# Nanobody design against an Escherichia coli Arm DNA-binding domain

The target is an Arm DNA-binding domain-containing protein from Escherichia coli.

Target sequence: MTFTITQDRQLASLTVTKEEKEILFAVKSKAGGGLFIRVRYGSDNKSWIYRYRIAQKPAKLTLGSYPAMGLAQARKAHADAIELGKVRTSS

Starting nanobody, numbered sequentially along the chain: QVQLQESGGGLVQSGGSLRLSCAASRNLSNFLKMGWYRQAPGNQRELVASITSYDQITYVDSVKGRFTISRDIAENTVYLQMNSLNPEDTAVYYCKGLSLEDDGVEDYWGKGTQVTVSS

Here is the predicted structure of the unmutated complex.
């Protein structure tokens, strides 16, 4: 059992209230942590977000939109972003 | 099945405090989001506060600075600390959990607990 999203069909019923405005829900990825789906009030668009740290500072990257980019595609983009970060930080 | 049970409601004087508890029958790690809602007579049920599994917290404007949502994963319990209560806070308070299931997500509601604030 986990408190993170692991399957595509778990995304369809995610909603937020007007007061919440937007929530980032954690999504499981074999490549590591920091993958989220962003859900906004009043919008059909959900966005894939990678949250990470550069030099101990928080950062985030938008990877794409759900459902055009499904869970498998998002996990691939997440893995690619992680690897790009390693290239940037290894000199 | 998931069960949510609220407690800690009651009668309190204006300016007083109460702490609501919501005990879950399933490990809190299975919930993407937990929240407190309230419904006063004649009104629709409204969000009061919510907290995600990554501690993203939301409060409705009318309770900001007075209410604090928190959770204790070890005790499978979500709390709502309510300070500086006023009569407008009188309502039935419901716990809601967005449970992560193998075939999707499901909302679960508690039975509610009455909070009455006298002037």
């Amino acid at each position: 059992m986990t408190f993170t999203i692991t399957q595509d069909r778990q995304l369809a019923s995610l909603t937020v209230t007007k007061e919440e405005k937007e929530i980032l829900f954690a999504v499981k990825s074999k490549a590591g942590g920091g993958l989220f789906i962003r859900v906004r009030y009043g919008s059909d668009n959900k966005s894939w977000i990678y949250r990470y740290r550069i030099a101990q500072k928080p950062a985030k990257l938008t990877l794409g939109s759900y459902p055009a980019m499904g869970l498998a595609q998002a996990r691939k983009a997440h893995a690619d972003a992680i690897e790009l970060g390693k290239v940037r930080t290894s000199s | 099945q998931v069960q949510l049970q609220e407690s800690g409601g009651g009668l309190v004087q204006s300016g007083g405090s109460l702490r609501l508890s919501c005990a879950a029958s399933r490990n809190l790690s299975n919930f993407l989001k937990m929240g407190w809602y309230r419904q006063a007579p004649g009104n629709q049920r409204e969000l009061v506060a919510s907290i995600t599994s990554y501690d993203q917290i939301t409060y409705v404007d009318s309770v900001k600075g007075r209410f604090t949502i928190s959770r204790d994963i070890a005790e499978n319990t979500v709390y709502l600390q309510m300070n500086s209560l006023n009569p407008e806070d009188t309502a039935v308070y419901y716990c809601k959990g967005l449970s992560l299931e193998d075939d999707g997500v499901e909302d679960y509601w508690g039975k509610g607990t009455q909070v009455t604030v006298s002037s």

All structures and binding effects here are computed predictions, not laboratory measurements.

## Across the CDR loops

The first candidate combines Lys33Asn in the binder's CDR1, Gln56Ile in CDR2 and Leu98Ile in CDR3, and it scores below the starting design. Neither sequence has a reliable placement on the target, so there are no trustworthy contacts to explain the difference. The starting design remains the running best.

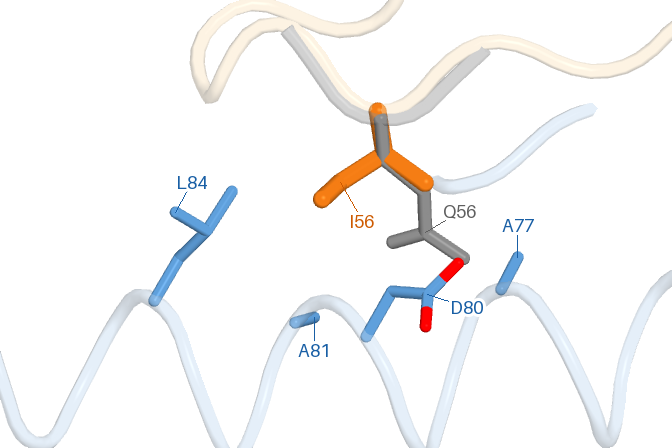
Gln56Ile near target Ala77, Asp80, Ala81 and Leu84, with the old binder laid onto the new pose and the old side chain in gray, the new one in orange and target residues in blue. Throughout, dashed lines are the polar contacts of just the one model drawn; only those that persist from model to model count as bonds in the text.

Next come Ser53Gly and Thr58Val in CDR2, with Asp103Phe in CDR3, giving a far better predicted binder. A well-defined pose now emerges: Val58 rests against target Glu20, Gly53 grazes target Phe3, and Phe103 brushes target Arg9. Valine has roughly threonine's shape without the hydroxyl, which may suit the carbon stretch of a glutamate side chain. No single mutation can take the credit, and all three go forward in the new running best.

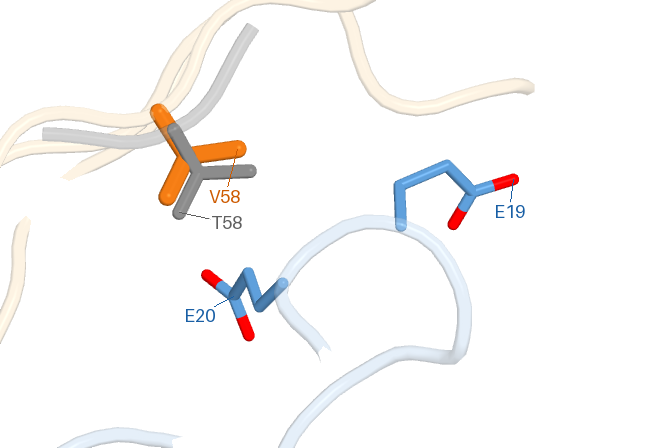
Thr58Val with target Glu19 and Glu20.

## CDR1 and CDR2 around target Phe3

Gly53Glu, on its own, scores far below the running best. The glycine lay lightly against target Phe3, whereas the glutamate forms a salt bridge with target Arg51 in a different pose. A likely reading is that the earlier arrangement cannot accommodate a long, charged side chain here, and the new ion pair does not make up for leaving it. Gly53 stays.

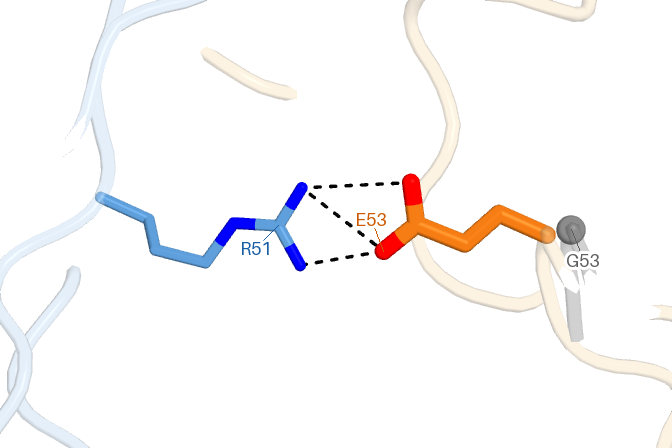
Gly53Glu with target Arg51, the old binder laid onto the new pose.

Combining Tyr54Gly in CDR2 with Phe103Met and Gly104Ile in CDR3 makes a much poorer predicted binder. Tyr54 had leaned on target Phe3 and Ala26, while Phe103 skimmed target Arg9 and Gly104 skimmed Arg9 and Gln10. The candidate has no dependable pose. Stripping the ring from position 54 could remove useful nonpolar surface, but either CDR3 mutation could also be responsible, and all are dropped.

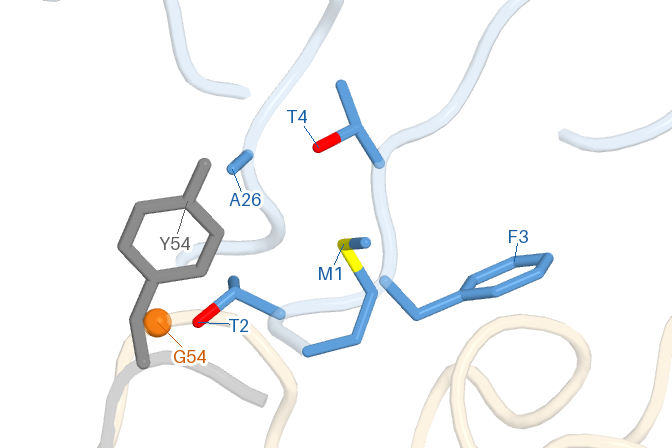
Tyr54Gly with target Met1, Thr2, Phe3, Thr4 and Ala26.

With Leu28Tyr and Lys33Leu in CDR1 and Gly104Gln in CDR3, the design again scores well below the running best, and its placement becomes uncertain. Leu28 and Gly104 had only glancing contacts, but Lys33 lay along target Glu20 and formed a salt bridge with it. Leucine cannot supply that positive charge, which is one plausible cause among the three changes. The running best is unchanged.

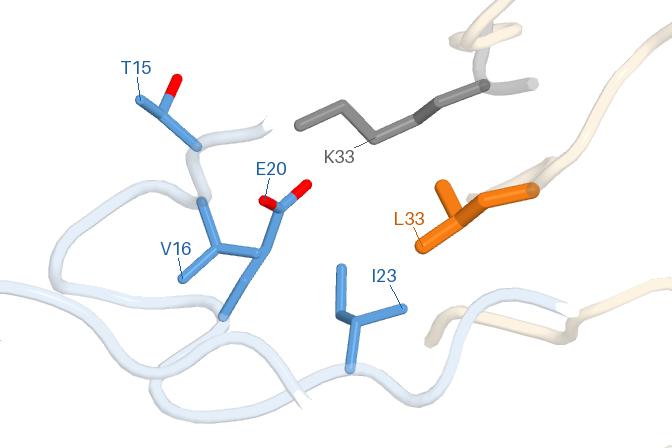
Lys33Leu with target Thr15, Val16, Glu20 and Ile23.

Leu28Val alone yields a far poorer predicted binder. Leu28 makes only marginal contact with target Phe3, yet with valine the binder no longer settles convincingly anywhere. So light a contact does not explain so large a loss. Leucine may help shape CDR1 in a way that the shorter, beta-branched valine cannot, and it is kept.

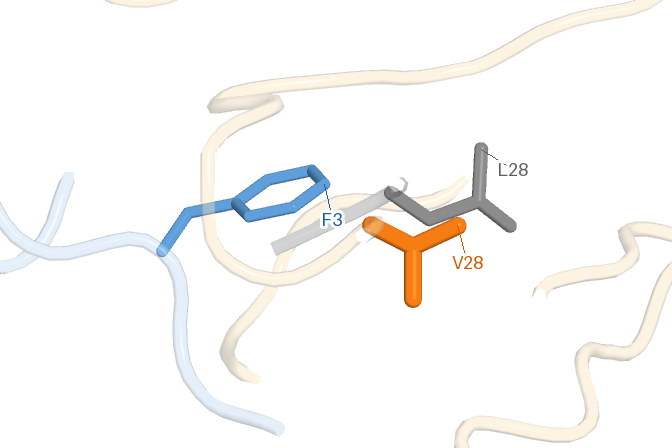
Leu28Val with target Phe3.

## CDR3 beside target Arg9 and Gln10

The next candidate carries just Phe103Tyr and scores above the running best. Both rings merely brush target Arg9. Elsewhere, binder Leu47 loses contact with target Glu20, and binder Tyr54 with target Phe3. Tyrosine's hydroxyl may be more comfortable at a polar edge beside an arginine, but no new hydrogen bond appears and the contacts do not account for the gain. Tyr103 joins the running best.

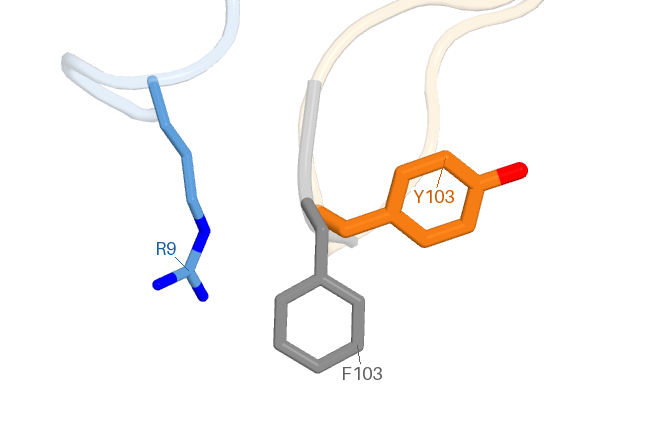
Phe103Tyr with target Arg9.

Leu32Ile in CDR1, Asp55Gly in CDR2 and Glu101Phe in CDR3 together give a poorer predicted binder. Leu32 touched target Ile5 and Phe25, while Ile32 touches Phe3 and Phe25. Position 55 has no consistent contact either way, and position 101 keeps its backbone hydrogen bond to target Gln10.

The surroundings shift too: binder Leu47 and Tyr54 regain their contacts with target Glu20 and Phe3, while binder Val58 leaves target Glu19 and binder Arg71 leaves Phe3. This mixed exchange points to no single cause, and the candidate is set aside.

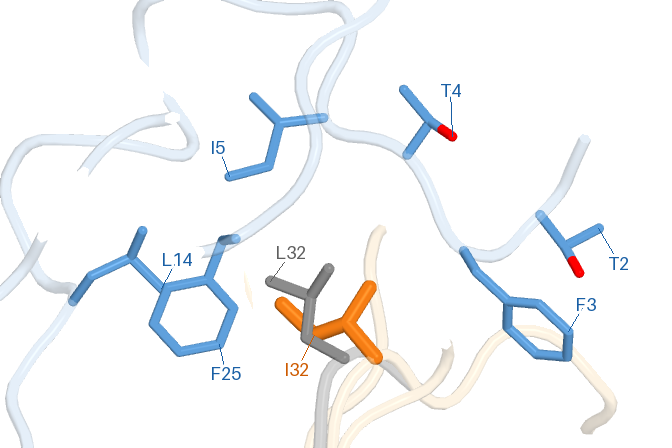
Leu32Ile with target Thr2, Phe3, Thr4, Ile5, Leu14 and Phe25.

Asp55Gly and Glu101Phe return alongside the reversion Tyr103Phe, and this candidate falls far below the running best in score. Position 55 still has no lasting partner, position 101 still bonds to target Gln10 through its backbone, and position 103 still grazes target Arg9. Binder Val58 again loses target Glu19. Undoing the helpful tyrosine probably contributes. The shared pair also looks unfavorable, though its two mutations are never separated. None is retained.

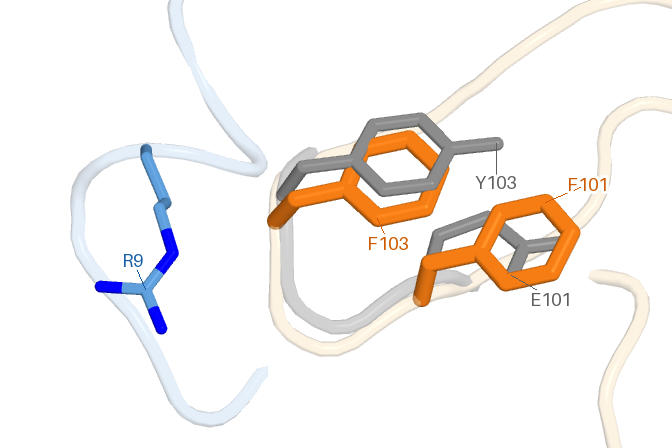
Glu101Phe and Tyr103Phe with target Arg9.

## The target's nonpolar patch at Phe3, Phe25 and Phe36

Gly53Tyr is a much poorer predicted binder than the running best. An aromatic ring next to target Phe3 might seem an improvement on glycine's faint contact, but the candidate has no credible pose. Since glutamate also fared badly, the likely issue is a lack of room, or a backbone shape that glycine adopts more easily. Gly53 is kept.

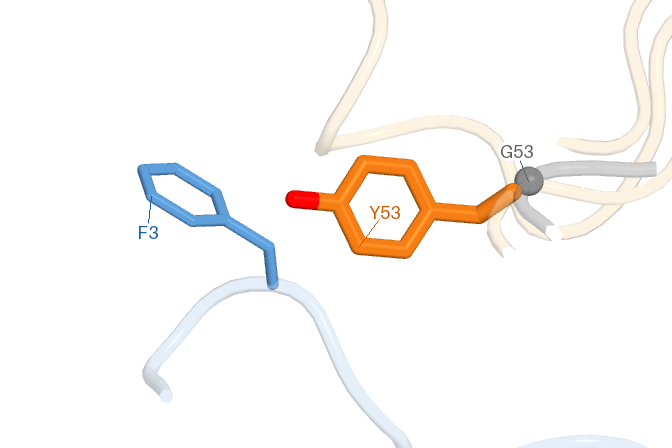
Gly53Tyr with target Phe3.

Another candidate brings together Leu32Ile in CDR1, Tyr54Leu in CDR2 and Ser99Arg in CDR3, and it is a better predicted binder. Position 32 again trades target Ile5 for Phe3 while holding Phe25. Tyr54 sat against target Ala26 and Phe36, whereas Leu54 sits against Leu24 and Phe36. Neither serine nor arginine at 99 contacts the target consistently, and binder Leu98 loses its packing against target Phe25.

Branched aliphatic side chains may fit this nonpolar surface more snugly. However, Leu32Ile also appeared in a poorer candidate, and none of these mutations is tested alone. All three enter the running best.

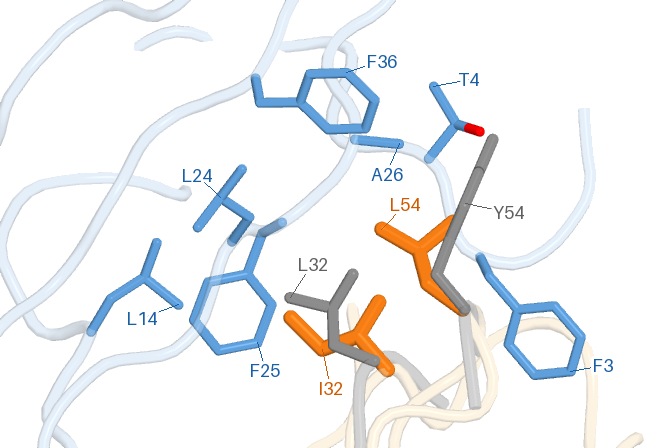
Leu32Ile and Tyr54Leu with target Phe3, Thr4, Leu14, Leu24, Phe25, Ala26 and Phe36.

Leu28Asn and Phe31Leu in CDR1, plus Leu54Met in CDR2, score far below this new running best. Leu28 and Phe31 both lightly touched target Phe3, and Leu54 nestled against target Leu24 and Phe36. After the mutations, the pose is unreliable. The earlier valine result makes losing Leu28 a reasonable suspect, so methionine at 54 cannot be judged separately. The candidate is discarded.

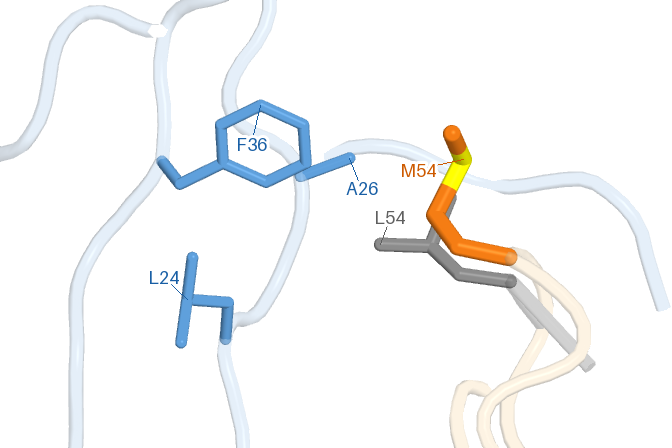
Leu54Met with target Leu24, Ala26 and Phe36.

A far poorer predicted binder also results from Ile32Val and Lys33Gln in CDR1 with Val105Tyr in CDR3. Ile32 had engaged target Phe3 and Phe25, and Val105 had fitted against target Gln10 and Leu14. Lys33 had a salt bridge to target Glu20 and a hydrogen bond to the backbone of target Thr15. No clear pose remains. A shorter side chain at 32, lost charge at 33 or extra bulk at 105 could each be to blame, and the running best stands.

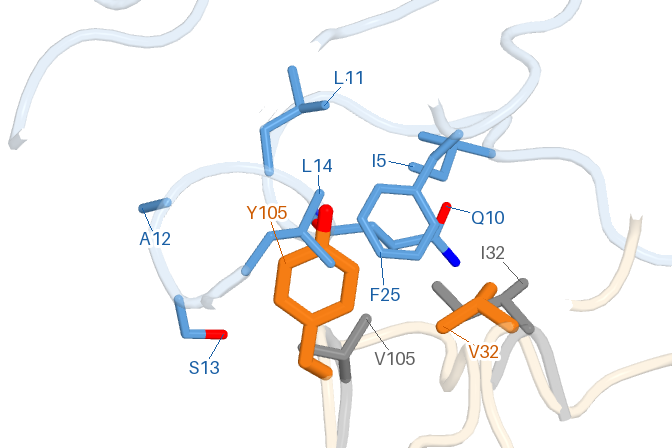
Val105Tyr and Ile32Val with target Ile5, Gln10, Leu11, Ala12, Ser13, Leu14 and Phe25, the candidate laid onto the earlier design's pose.

## CDR3 at target Gln10, CDR2 at Leu24 and Glu20

The single CDR3 mutation Gly104Asn scores below the running best. Asparagine skims target Arg9 and Gln10 just as glycine did, so the contacts offer no explanation. The loop may prefer glycine's backbone freedom, which would also fit the poor results of candidates containing isoleucine or glutamine here. Gly104 stays.

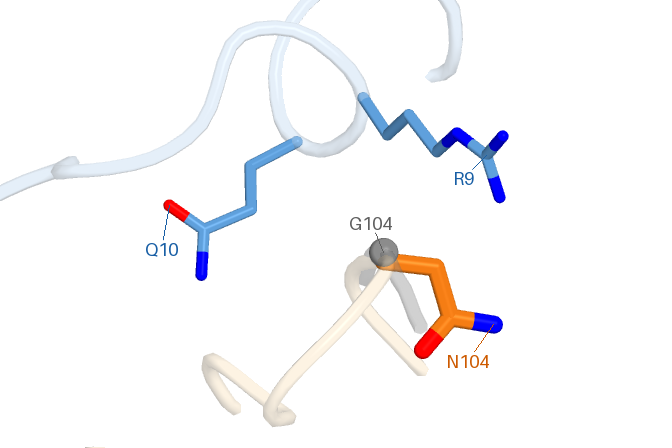
Gly104Asn with target Arg9 and Gln10.

Leu54Val and Val58Leu in CDR2, together with Leu98Pro in CDR3, make a much poorer predicted binder. Previously Leu54 met target Leu24 and Phe36, Val58 met target Glu19 and Glu20, and Leu98 just reached target Leu14. Now the binder cannot be placed with confidence. Valine may be too short at 54, leucine may fit awkwardly at 58, or proline may distort the base of CDR3. These mutations are not carried forward.

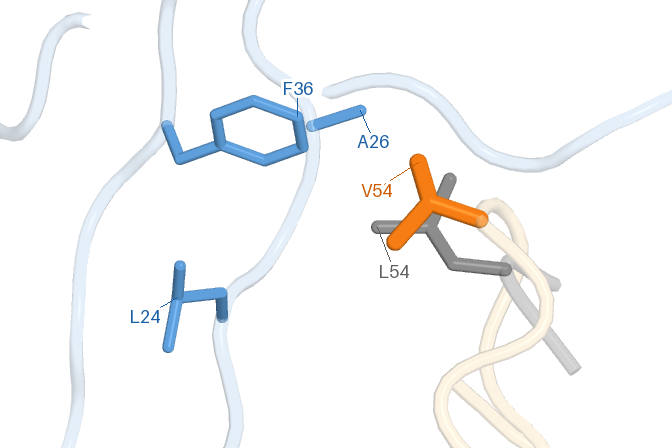
Leu54Val with target Leu24, Ala26 and Phe36.

Ser50Gly, Leu54Phe and Val58Leu, all in CDR2, score far below the running best. Ser50 had hydrogen-bonded to target Glu20, and glycine, lacking the hydroxyl, makes no steady contact. Phe54 keeps target Phe36 but exchanges Leu24 for Ala26, resembling the earlier tyrosine. Leu58 touches target Glu19 and Glu20 as valine did. The lost hydrogen bond and altered fit at 54 are plausible causes, although their effects cannot be separated. The running best remains in place.

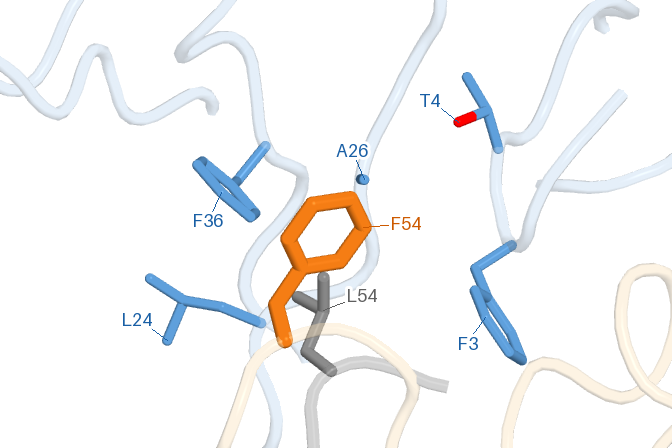
Leu54Phe with target Phe3, Thr4, Leu24, Ala26 and Phe36.

## The interface as a whole

The best design overall carries Leu32Ile, Ser53Gly, Tyr54Leu, Thr58Val, Ser99Arg and Asp103Tyr. It is a far better predicted binder than the starting nanobody, with a confidently modelled interface.

Final sequence: QVQLQESGGGLVQSGGSLRLSCAASRNLSNFIKMGWYRQAPGNQRELVASITGLDQIVYVDSVKGRFTISRDIAENTVYLQMNSLNPEDTAVYYCKGLRLEDYGVEDYWGKGTQVTVSS

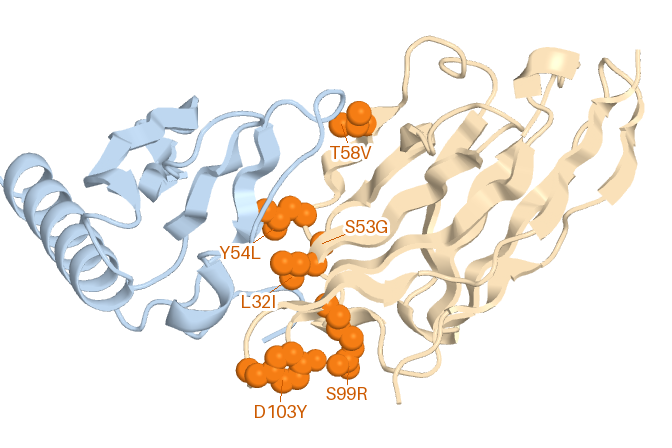
The whole final complex, with the target in pale blue, the binder in pale orange and side chains that differ from the start as orange spheres.

The predictions favor covering the target's nonpolar surface with aliphatic side chains. Binder Ile32 lies against target Phe3 and Phe25, Leu54 against Leu24 and Phe36, Leu100 against Thr4, Ile5 and Gln10, and Val105 against Gln10 and Leu14. The binder's framework residues Arg71 and Ile73 also meet target Phe3, while its Thr52 and Gln56 meet target Ile23.

At the target's acidic Glu19 and Glu20, the favored arrangement combines charge, hydrogen bonding and compact packing. Binder Lys33 supplies a salt bridge to Glu20, Ser50 hydrogen-bonds to it, Val58 rests against both glutamates, and Val60 rests against Glu19. Every candidate that replaces Lys33 or Ser50 scores lower, though always with other mutations present.

Hydrogen bonds involving the backbone complete the modelled interface, linking binder Ser29 to target Phe3, Lys33 to Thr15, Gln56 to Leu24, Glu101 to Gln10 and Asp102 to Arg9.

The clearest preferences come from single mutations at positions that make only light contact. The predictions favor leucine at binder position 28, glycine at 53 and 104, and tyrosine over phenylalanine at 103. They argue against shortening Leu28 to valine, putting a large or charged side chain at 53, or replacing Gly104 with asparagine.